# Fitting a helical minibinder to a phage tail tube protein

The starting design is a 71-residue, three-helix binder resting on the strands and loops of its target, a phage tail tube protein.

Target sequence: MAIDHNGTPLINGILHSWASIQVAIQGVPLTGITSIEYEDKQEISNKYGAGRYPVGRGVGRITPTAKLTLYLDEVNLLQAKSKTGRLQDLGMFDVLVGYLHPTTGLITYDKVRNCHFSDNARKVKEGDTDIQVELELIPSHIEWGIKA

Starting binder: SRIWKMLMEILLEKMVEFMDKDKKEQRKIMEELLEEMIKAIEEEGKKEPLSEEMKRLLENLKKRLEKIRAQ

Structure prediction before any mutation:
């Protein structure tokens, strides 16, 4: 129970020991982050000849996706930094997701590279006291399991 | 539990410092992180007996710290 501090499983609903989320935009760290979801998906297909079983395999593009959830107050601060008021105009940034692995004592991180906000939505998640906003990110790629 | 909360706070604080540093500085930050986690667990162990999971974590953090210092 003391394992999930951000309340959001980041990797397929598996309760891990601990994760942390760090984002800095234009050199300034964000403090109002409540969750991140990220994955990549590679197009893989079987190739067939005349028989019923595949004769080879095709490997295609990797499509990374990510969603960042922030408190509304943090979104307002980000919009004030943007000269247009649009989150899409804040430029590129990385997301770092750190993990403590309690069985090994190893600290690793995933890095969601070259993210860009793709929307400026007010998709509000229900909460008792705090308004949270879910925002889509467009990353270039995800670096998985880097040893810190 | 209280000790896990303390460890998470250390992780969060150190990873904020870590994210945009070069590898030499990142290694120093990880050394500090490990030292702080070890200290927190050892101090908790003085108050209450540590669980088997926490004892194993403490041992592994110490091994990791020794490895970092040897580089």
């Amino acid at each position: 129970m003391a394992i999930d501090h951000n309340g959001t499983p980041l990797i397929n609903g598996i309760l891990h020991s601990w994760a942390s989320i760090q984002v800095a935009i234009q050199g300034v760290p964000l403090t109002g982050i409540t969750s991140i979801e990220y994955e990549d998906k590679q197009e893989i297909s079987n190739k067939y000849g005349a028989g019923r079983y595949p004769v080879g395999r095709g490997v295609g593009r990797i499509t990374p996706t990510a969603k960042l959830t922030l408190y509304l107050d943090e979104v307002n601060l980000l919009q004030a930094k943007s000269k247009t008021g649009r989150l899409q105009d804040l430029g590129m940034f990385d997301v770092l997701v750190g993990y403590l692995h309690p069985t090994t004592g190893l600290i690793t991180y995933d890095k969601v590279r070259n993210c860009h906000f793709s929307d400026n939505a007010r998709k509000v998640k229900e909460g008792d006291t705090d308004i949270q906003v879910e925002l889509e990110l467009i990353p270039s790629h995800i670096e998985w399991g880097i040893k810190a | 539990s209280r000790i896990w909360k303390m460890l998470m706070e250390i992780l969060l604080e150190k990873m904020v410092e870590f994210m945009d540093k070069d590898k030499k500085e990142q290694r120093k930050i990880m050394e500090e992180l490990l030292e702080e986690m070890i200290k927190a667990i050892e101090e908790e162990g003085k108050k209450e007996p540590l669980s088997e999971e926490m004892k194993r974590l403490l041992e592994n953090l110490k091994k990791r710290l020794e490895k970092i210092r040897a580089q």

Helix 1 lays nonpolar side chains across target Trp18, Gln22, Leu96 and Tyr109. Helix 2 covers target Leu100 and Ile107, while helix 3 follows the turn from target Pro102 to Gly105. All structures and binding changes here are computed predictions, not observations. Each mutant alters the binder and is compared with its parent, the current lead.

## The target's strands and nearby surface

What do Leu12→Glu and Leu34→Tyr do to the starting design?

Result: The mutant comes out ahead in the prediction and becomes the current lead. Glu12, like the leucine, only grazes the target. Leu34 has no lasting contact, whereas Tyr34 rests on target Ile107 and hydrogen-bonds to the backbone of Gly105 and Ile107. Tyrosine's reach and hydroxyl offer a plausible explanation, though neither mutation is tested alone.

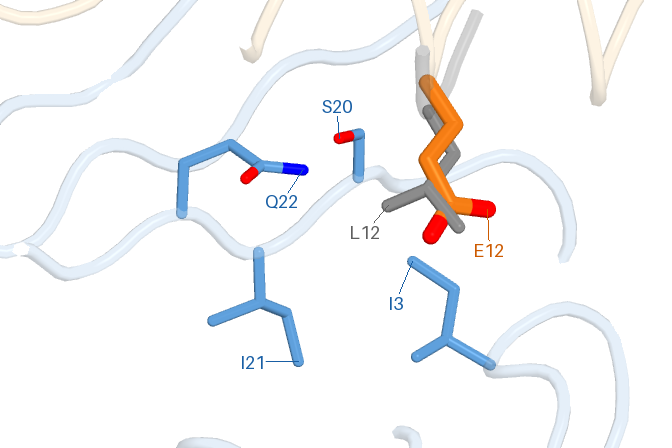
Leu12→Glu near target Ser20 and Gln22, with the old side chain gray, the new one orange and target residues blue. Here and below, any dashes link polar atoms that lie close in one sampled model; the description keeps to bonds found in a majority of the models.

How do Phe18→Val and Leu57→Gln fare?

Result: The pair underperforms in silico and is dropped. Val18 still meets target Tyr109, and position 57 still skims target Pro102. Binder Asp20 now approaches target Asp94, so repulsion between like charges may contribute.

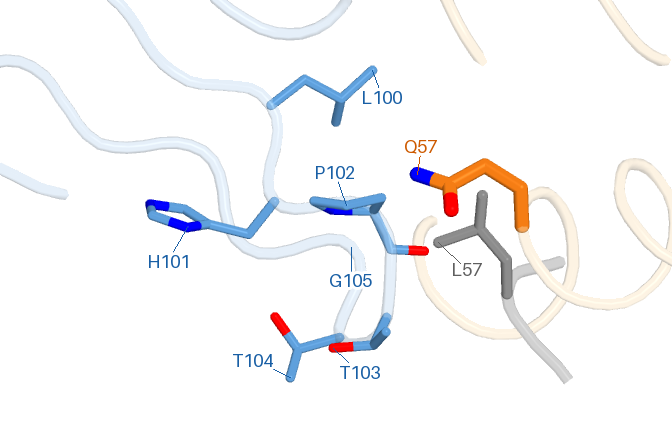
Leu57→Gln beside target Leu100, His101 and Pro102.

What about Phe18→Glu with Leu33→Ile?

Result: This mutant falls behind in the prediction, and the lead stands. The positions keep their respective target partners, Tyr109 and Ile107, but binder Trp4 and Met8 shift from target Trp18 to Ser20. Uncovering that large ring may be the cost.

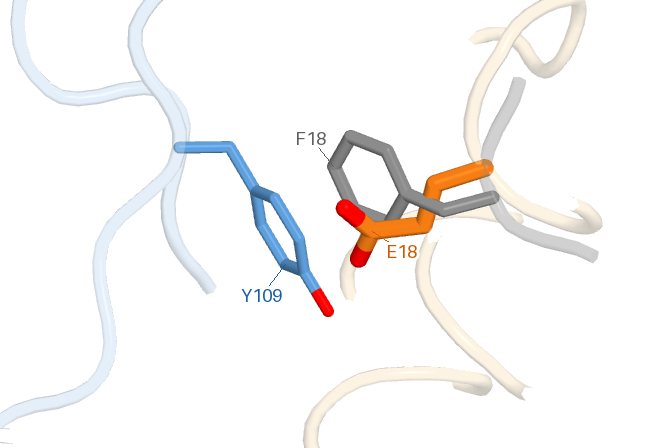
Phe18→Glu beside target Tyr109, with the old binder overlaid on the new pose.

What follows from Met8→Phe and Met19→Val?

Result: They are predicted to destabilize the complex and are not kept. Phe8 preserves the contact with target Trp18. Met19 spans target Gln22, Val23 and Leu96, while the shorter valine scarcely reaches Leu96, probably leaving this patch underfilled.

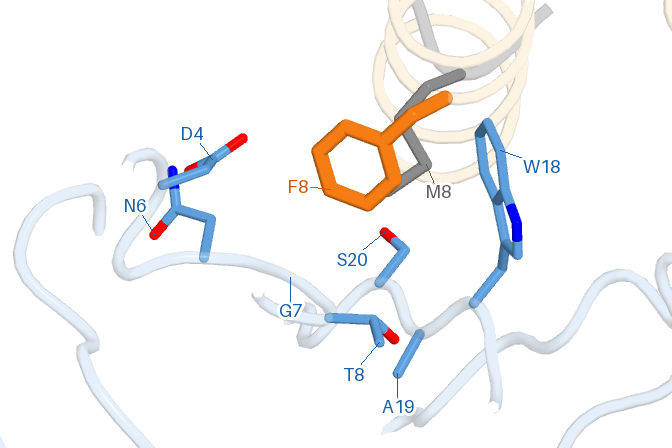
Met8→Phe near target Trp18, Ala19 and Ser20.

## Helix 3 and the target's turn

What does Arg64→Asn do alone?

Result: It outperforms the current lead in silico and replaces it. Arginine lies against target Gly105 and Leu106 and hydrogen-bonds to the Thr104 backbone. Asparagine gives up that packing but bonds to the backbone of both Thr104 and Gly105, while binder Tyr34 loses its Gly105 bond. A short amide seems to suit this exposed backbone.

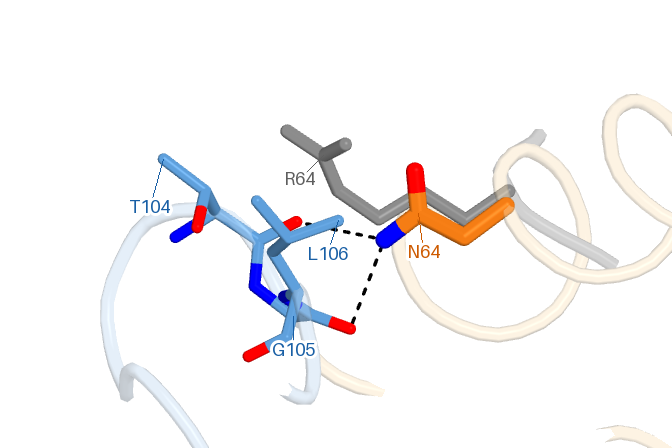
Arg64→Asn beside target Thr104, Gly105 and Leu106.

What happens with Glu12→Gln and Asn64→Arg?

Result: The prediction puts this mutant behind, so Glu12 and Asn64 stay. Position 12 remains peripheral. Arg64 leans on target Leu106 and cedes the Gly105 bond to binder Tyr34, largely reversing the previous change, which likely explains the decline.

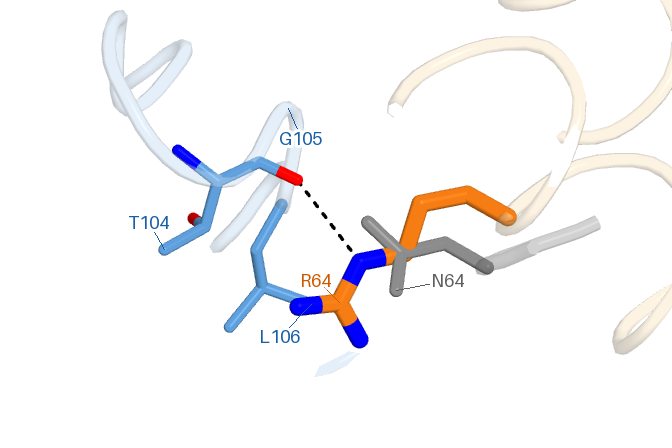
Asn64→Arg beside target Thr104, Gly105 and Leu106.

How does the design respond to Leu61→Gly and Asn64→Gly?

Result: It underperforms by a wide margin in silico, and both are discarded. Leu61's packing against target Gly105 fades, and Asn64's hydrogen bonds vanish. Flexible glycines may also loosen the helix.

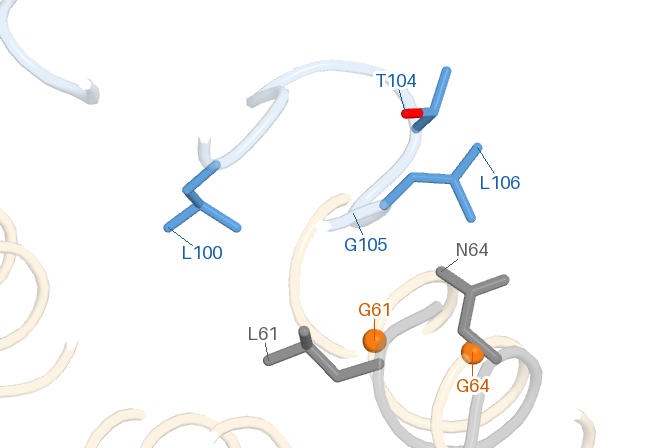
Leu61→Gly and Asn64→Gly near target Thr104, Gly105 and Leu106.

## Across the central face

What comes of Leu11→Arg, Phe18→Tyr and Met37→Arg?

Result: The trio comes out far behind in the prediction and is rejected. In the lead, Leu11 touches target Ser20, Phe18 meets Leu96 and Tyr109, and Met37 covers Leu100 and Ile107. The mutant cannot be placed reliably, so its contacts are unknown. Forcing charges into a largely nonpolar interface is a likely problem.

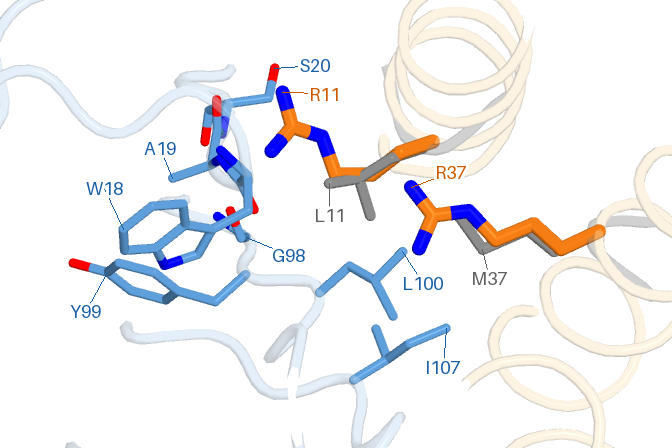
Leu11→Arg and Met37→Arg overlaid on the earlier pose, near target Ser20, Leu100 and Ile107.

Where do Leu7→Trp, Met19→Trp and Asp20→Glu take the design?

Result: They are predicted to destabilize the complex greatly, leaving the lead unchanged. Trp7 keeps target Leu100 and adds Trp18 and Ile107, but binder Trp4 loses target Leu100 and Pro102, and binder Met8 loses Trp18. Trp19 lacks methionine's contact with target Gln22, and position 20 stays marginal. The bulky ring at position 7 may crowd its neighbors.

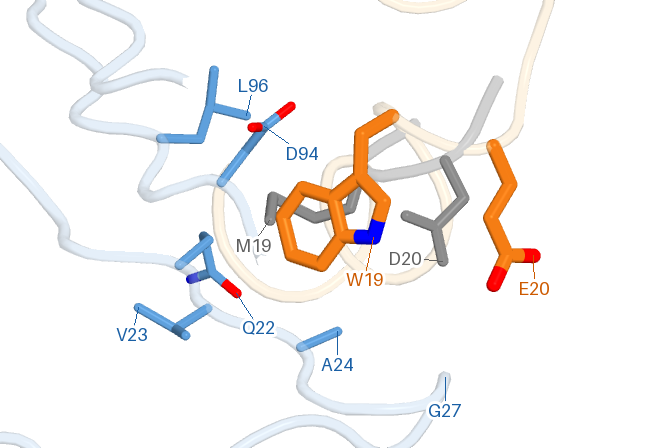
Met19→Trp and Asp20→Glu near target Val23, Ala24, Gly27 and Leu96.

What is the effect of Trp4→Met, Met19→Gln and Gln26→Glu?

Result: The mutant is about level in silico and is not adopted. Met4 keeps target Trp18 but loses Leu100 and Pro102, and Gln19 loses target Gln22 and Val23. Position 26 goes from slight contact to a hydrogen bond with target Tyr109 and a salt bridge with Lys111. These gains may offset the lost packing.

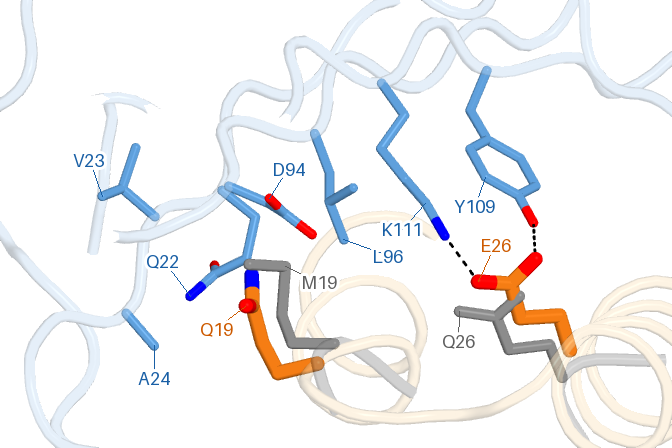
Met19→Gln and Gln26→Glu near target Ala24, Leu96, Tyr109 and Lys111.

What if Trp4→Met comes with Phe18→Leu?

Result: This pair comes out ahead in the prediction and is carried forward. Met4 retains only target Trp18, which binder Leu7 now also touches. Leu18 keeps target Tyr109 but loses Leu96. Neither aromatic ring seems essential, though the contacts do not clearly explain the gain.

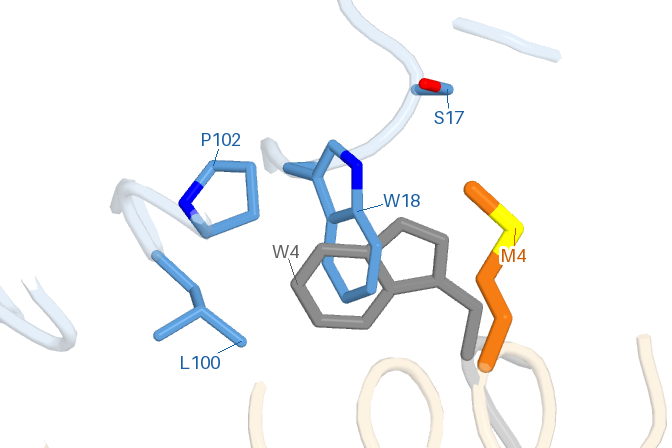
Trp4→Met near target Trp18, Leu100 and Pro102.

How do Met8→Phe and Met19→Trp compare?

Result: They underperform in silico, so both methionines remain. Phe8 keeps target Trp18 and Ala19, while Trp19 adds target Gln22 to Val23, Ala24 and Leu96. The contacts reveal no cause, but rigid rings may fit less comfortably than flexible chains.

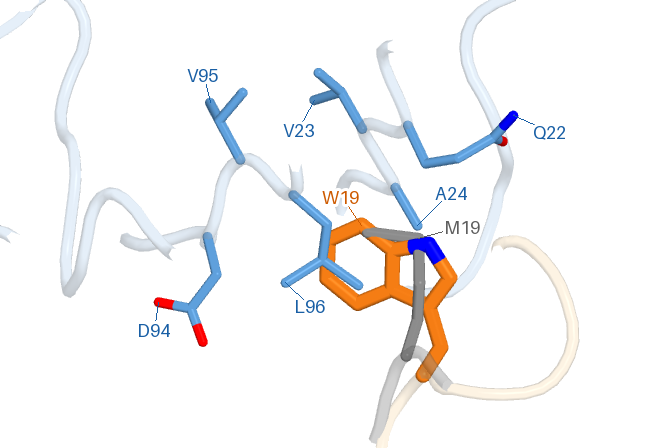
Met19→Trp beside target Gln22, Val23, Ala24 and Leu96.

What do Leu7→Ile and Leu57→Val bring?

Result: Predicted binding is roughly unchanged, and the lead is retained. Both positions lose target Leu100 while keeping Trp18 and Pro102, respectively. Binder Gln26 trades its hydrogen bond to target Tyr109 for packing there and a bond to the Lys147 backbone, perhaps compensating.

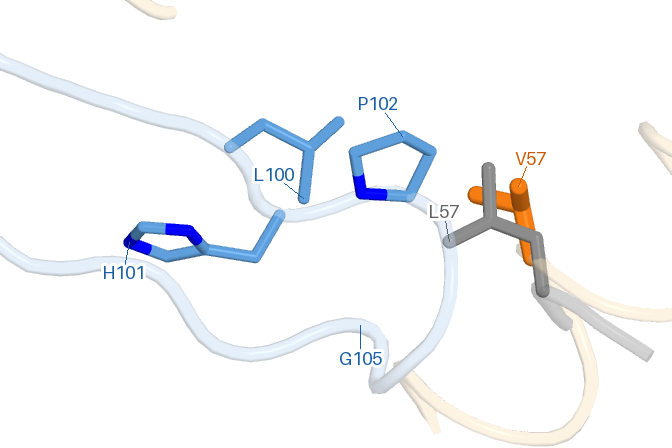
Leu57→Val beside target Leu100 and Pro102.

## Around the rim

How do Met4→His, Val16→Leu and Leu33→Glu perform?

Result: Together they outperform in silico, giving a new lead. Each position keeps its partner and gains another. His4 stays on target Trp18 and bonds to the Ser17 backbone, Leu16 extends from target Gln22 to Pro29, and Glu33 stays on target Ile107 while hydrogen-bonding to Tyr109. Binder Glu12 also bonds to target Ser20. Adding polar bonds while preserving packing probably helps, but no single mutation can be credited.

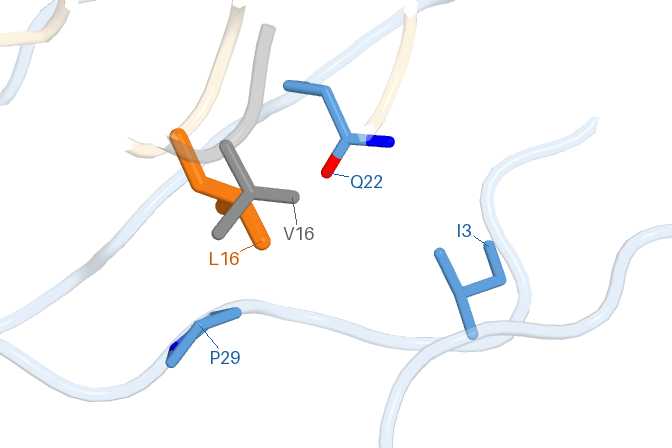
Val16→Leu near target Ile3, Gln22 and Pro29.

What about Arg27→Lys with Leu61→Arg?

Result: The mutant lands far behind in the prediction and is set aside. Arg27 touches target Ala148 and Leu61 touches Gly105, but neither replacement holds a contact. Binder Met30 and Glu33 also stop packing against target Ile107, suggesting that helix 2 sits less snugly.

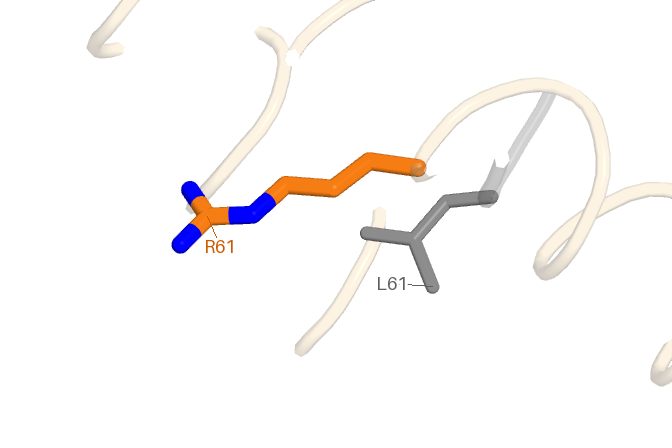
Leu61→Arg, with the old binder overlaid on the new pose.

What happens with Met19→Leu and Glu33→Arg?

Result: The pair is predicted to destabilize the complex and is not kept. Leu19 retains target Leu96 but exchanges Val23 and Ala24 for Asp94 and Lys111. Arg33 only brushes target Ile107 and Tyr109, losing glutamate's packing and hydrogen bond. Either change could be responsible.

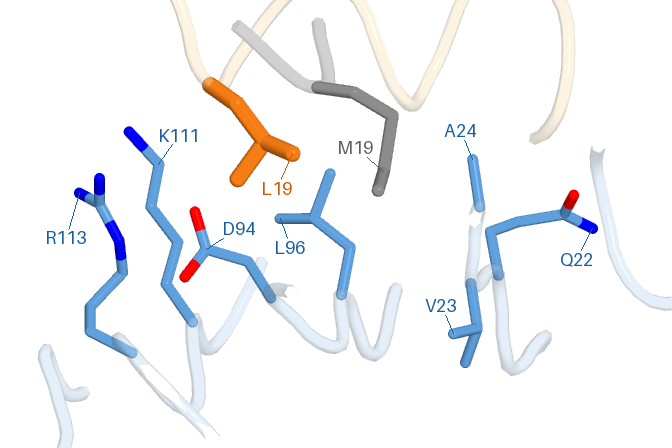
Met19→Leu near target Val23, Ala24, Asp94, Leu96 and Lys111.

## The whole interface

The best design comes out far ahead of the start in the prediction. It carries Trp4→His, Leu12→Glu, Val16→Leu, Phe18→Leu, Leu33→Glu, Leu34→Tyr and Arg64→Asn.

Final binder: SRIHKMLMEILEEKMLELMDKDKKEQRKIMEEEYEEMIKAIEEEGKKEPLSEEMKRLLENLKKNLEKIRAQ

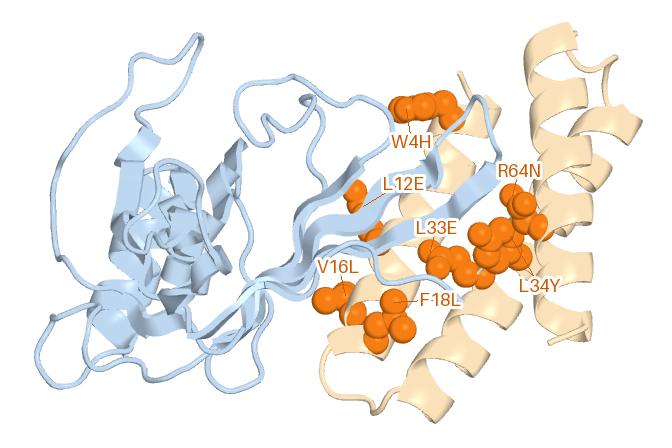
The final complex, with the target pale blue, the binder pale orange and side chains that differ from the start as orange spheres.

The predictions favor a nonpolar center of flexible, medium-sized side chains. Binder Leu11, Met15 and Met19 cover the target's strands, Leu7 and Met37 meet target Leu100, and Leu61 rests on target Gly105. Leucine also suits binder positions 16 and 18.

Around this center, they favor well-placed hydrogen bonds: binder His4, Tyr34 and Asn64 to the target's backbone, and Glu12 and Glu33 to target Ser20 and Tyr109. Only Asn64 is tested in isolation.

The predictions disfavor combinations that put bulky rings at binder positions 7, 8 or 19, shorten position 19 to valine, introduce arginine at 11, 33, 37, 61 or 64, or strip positions 61 and 64 down to glycine.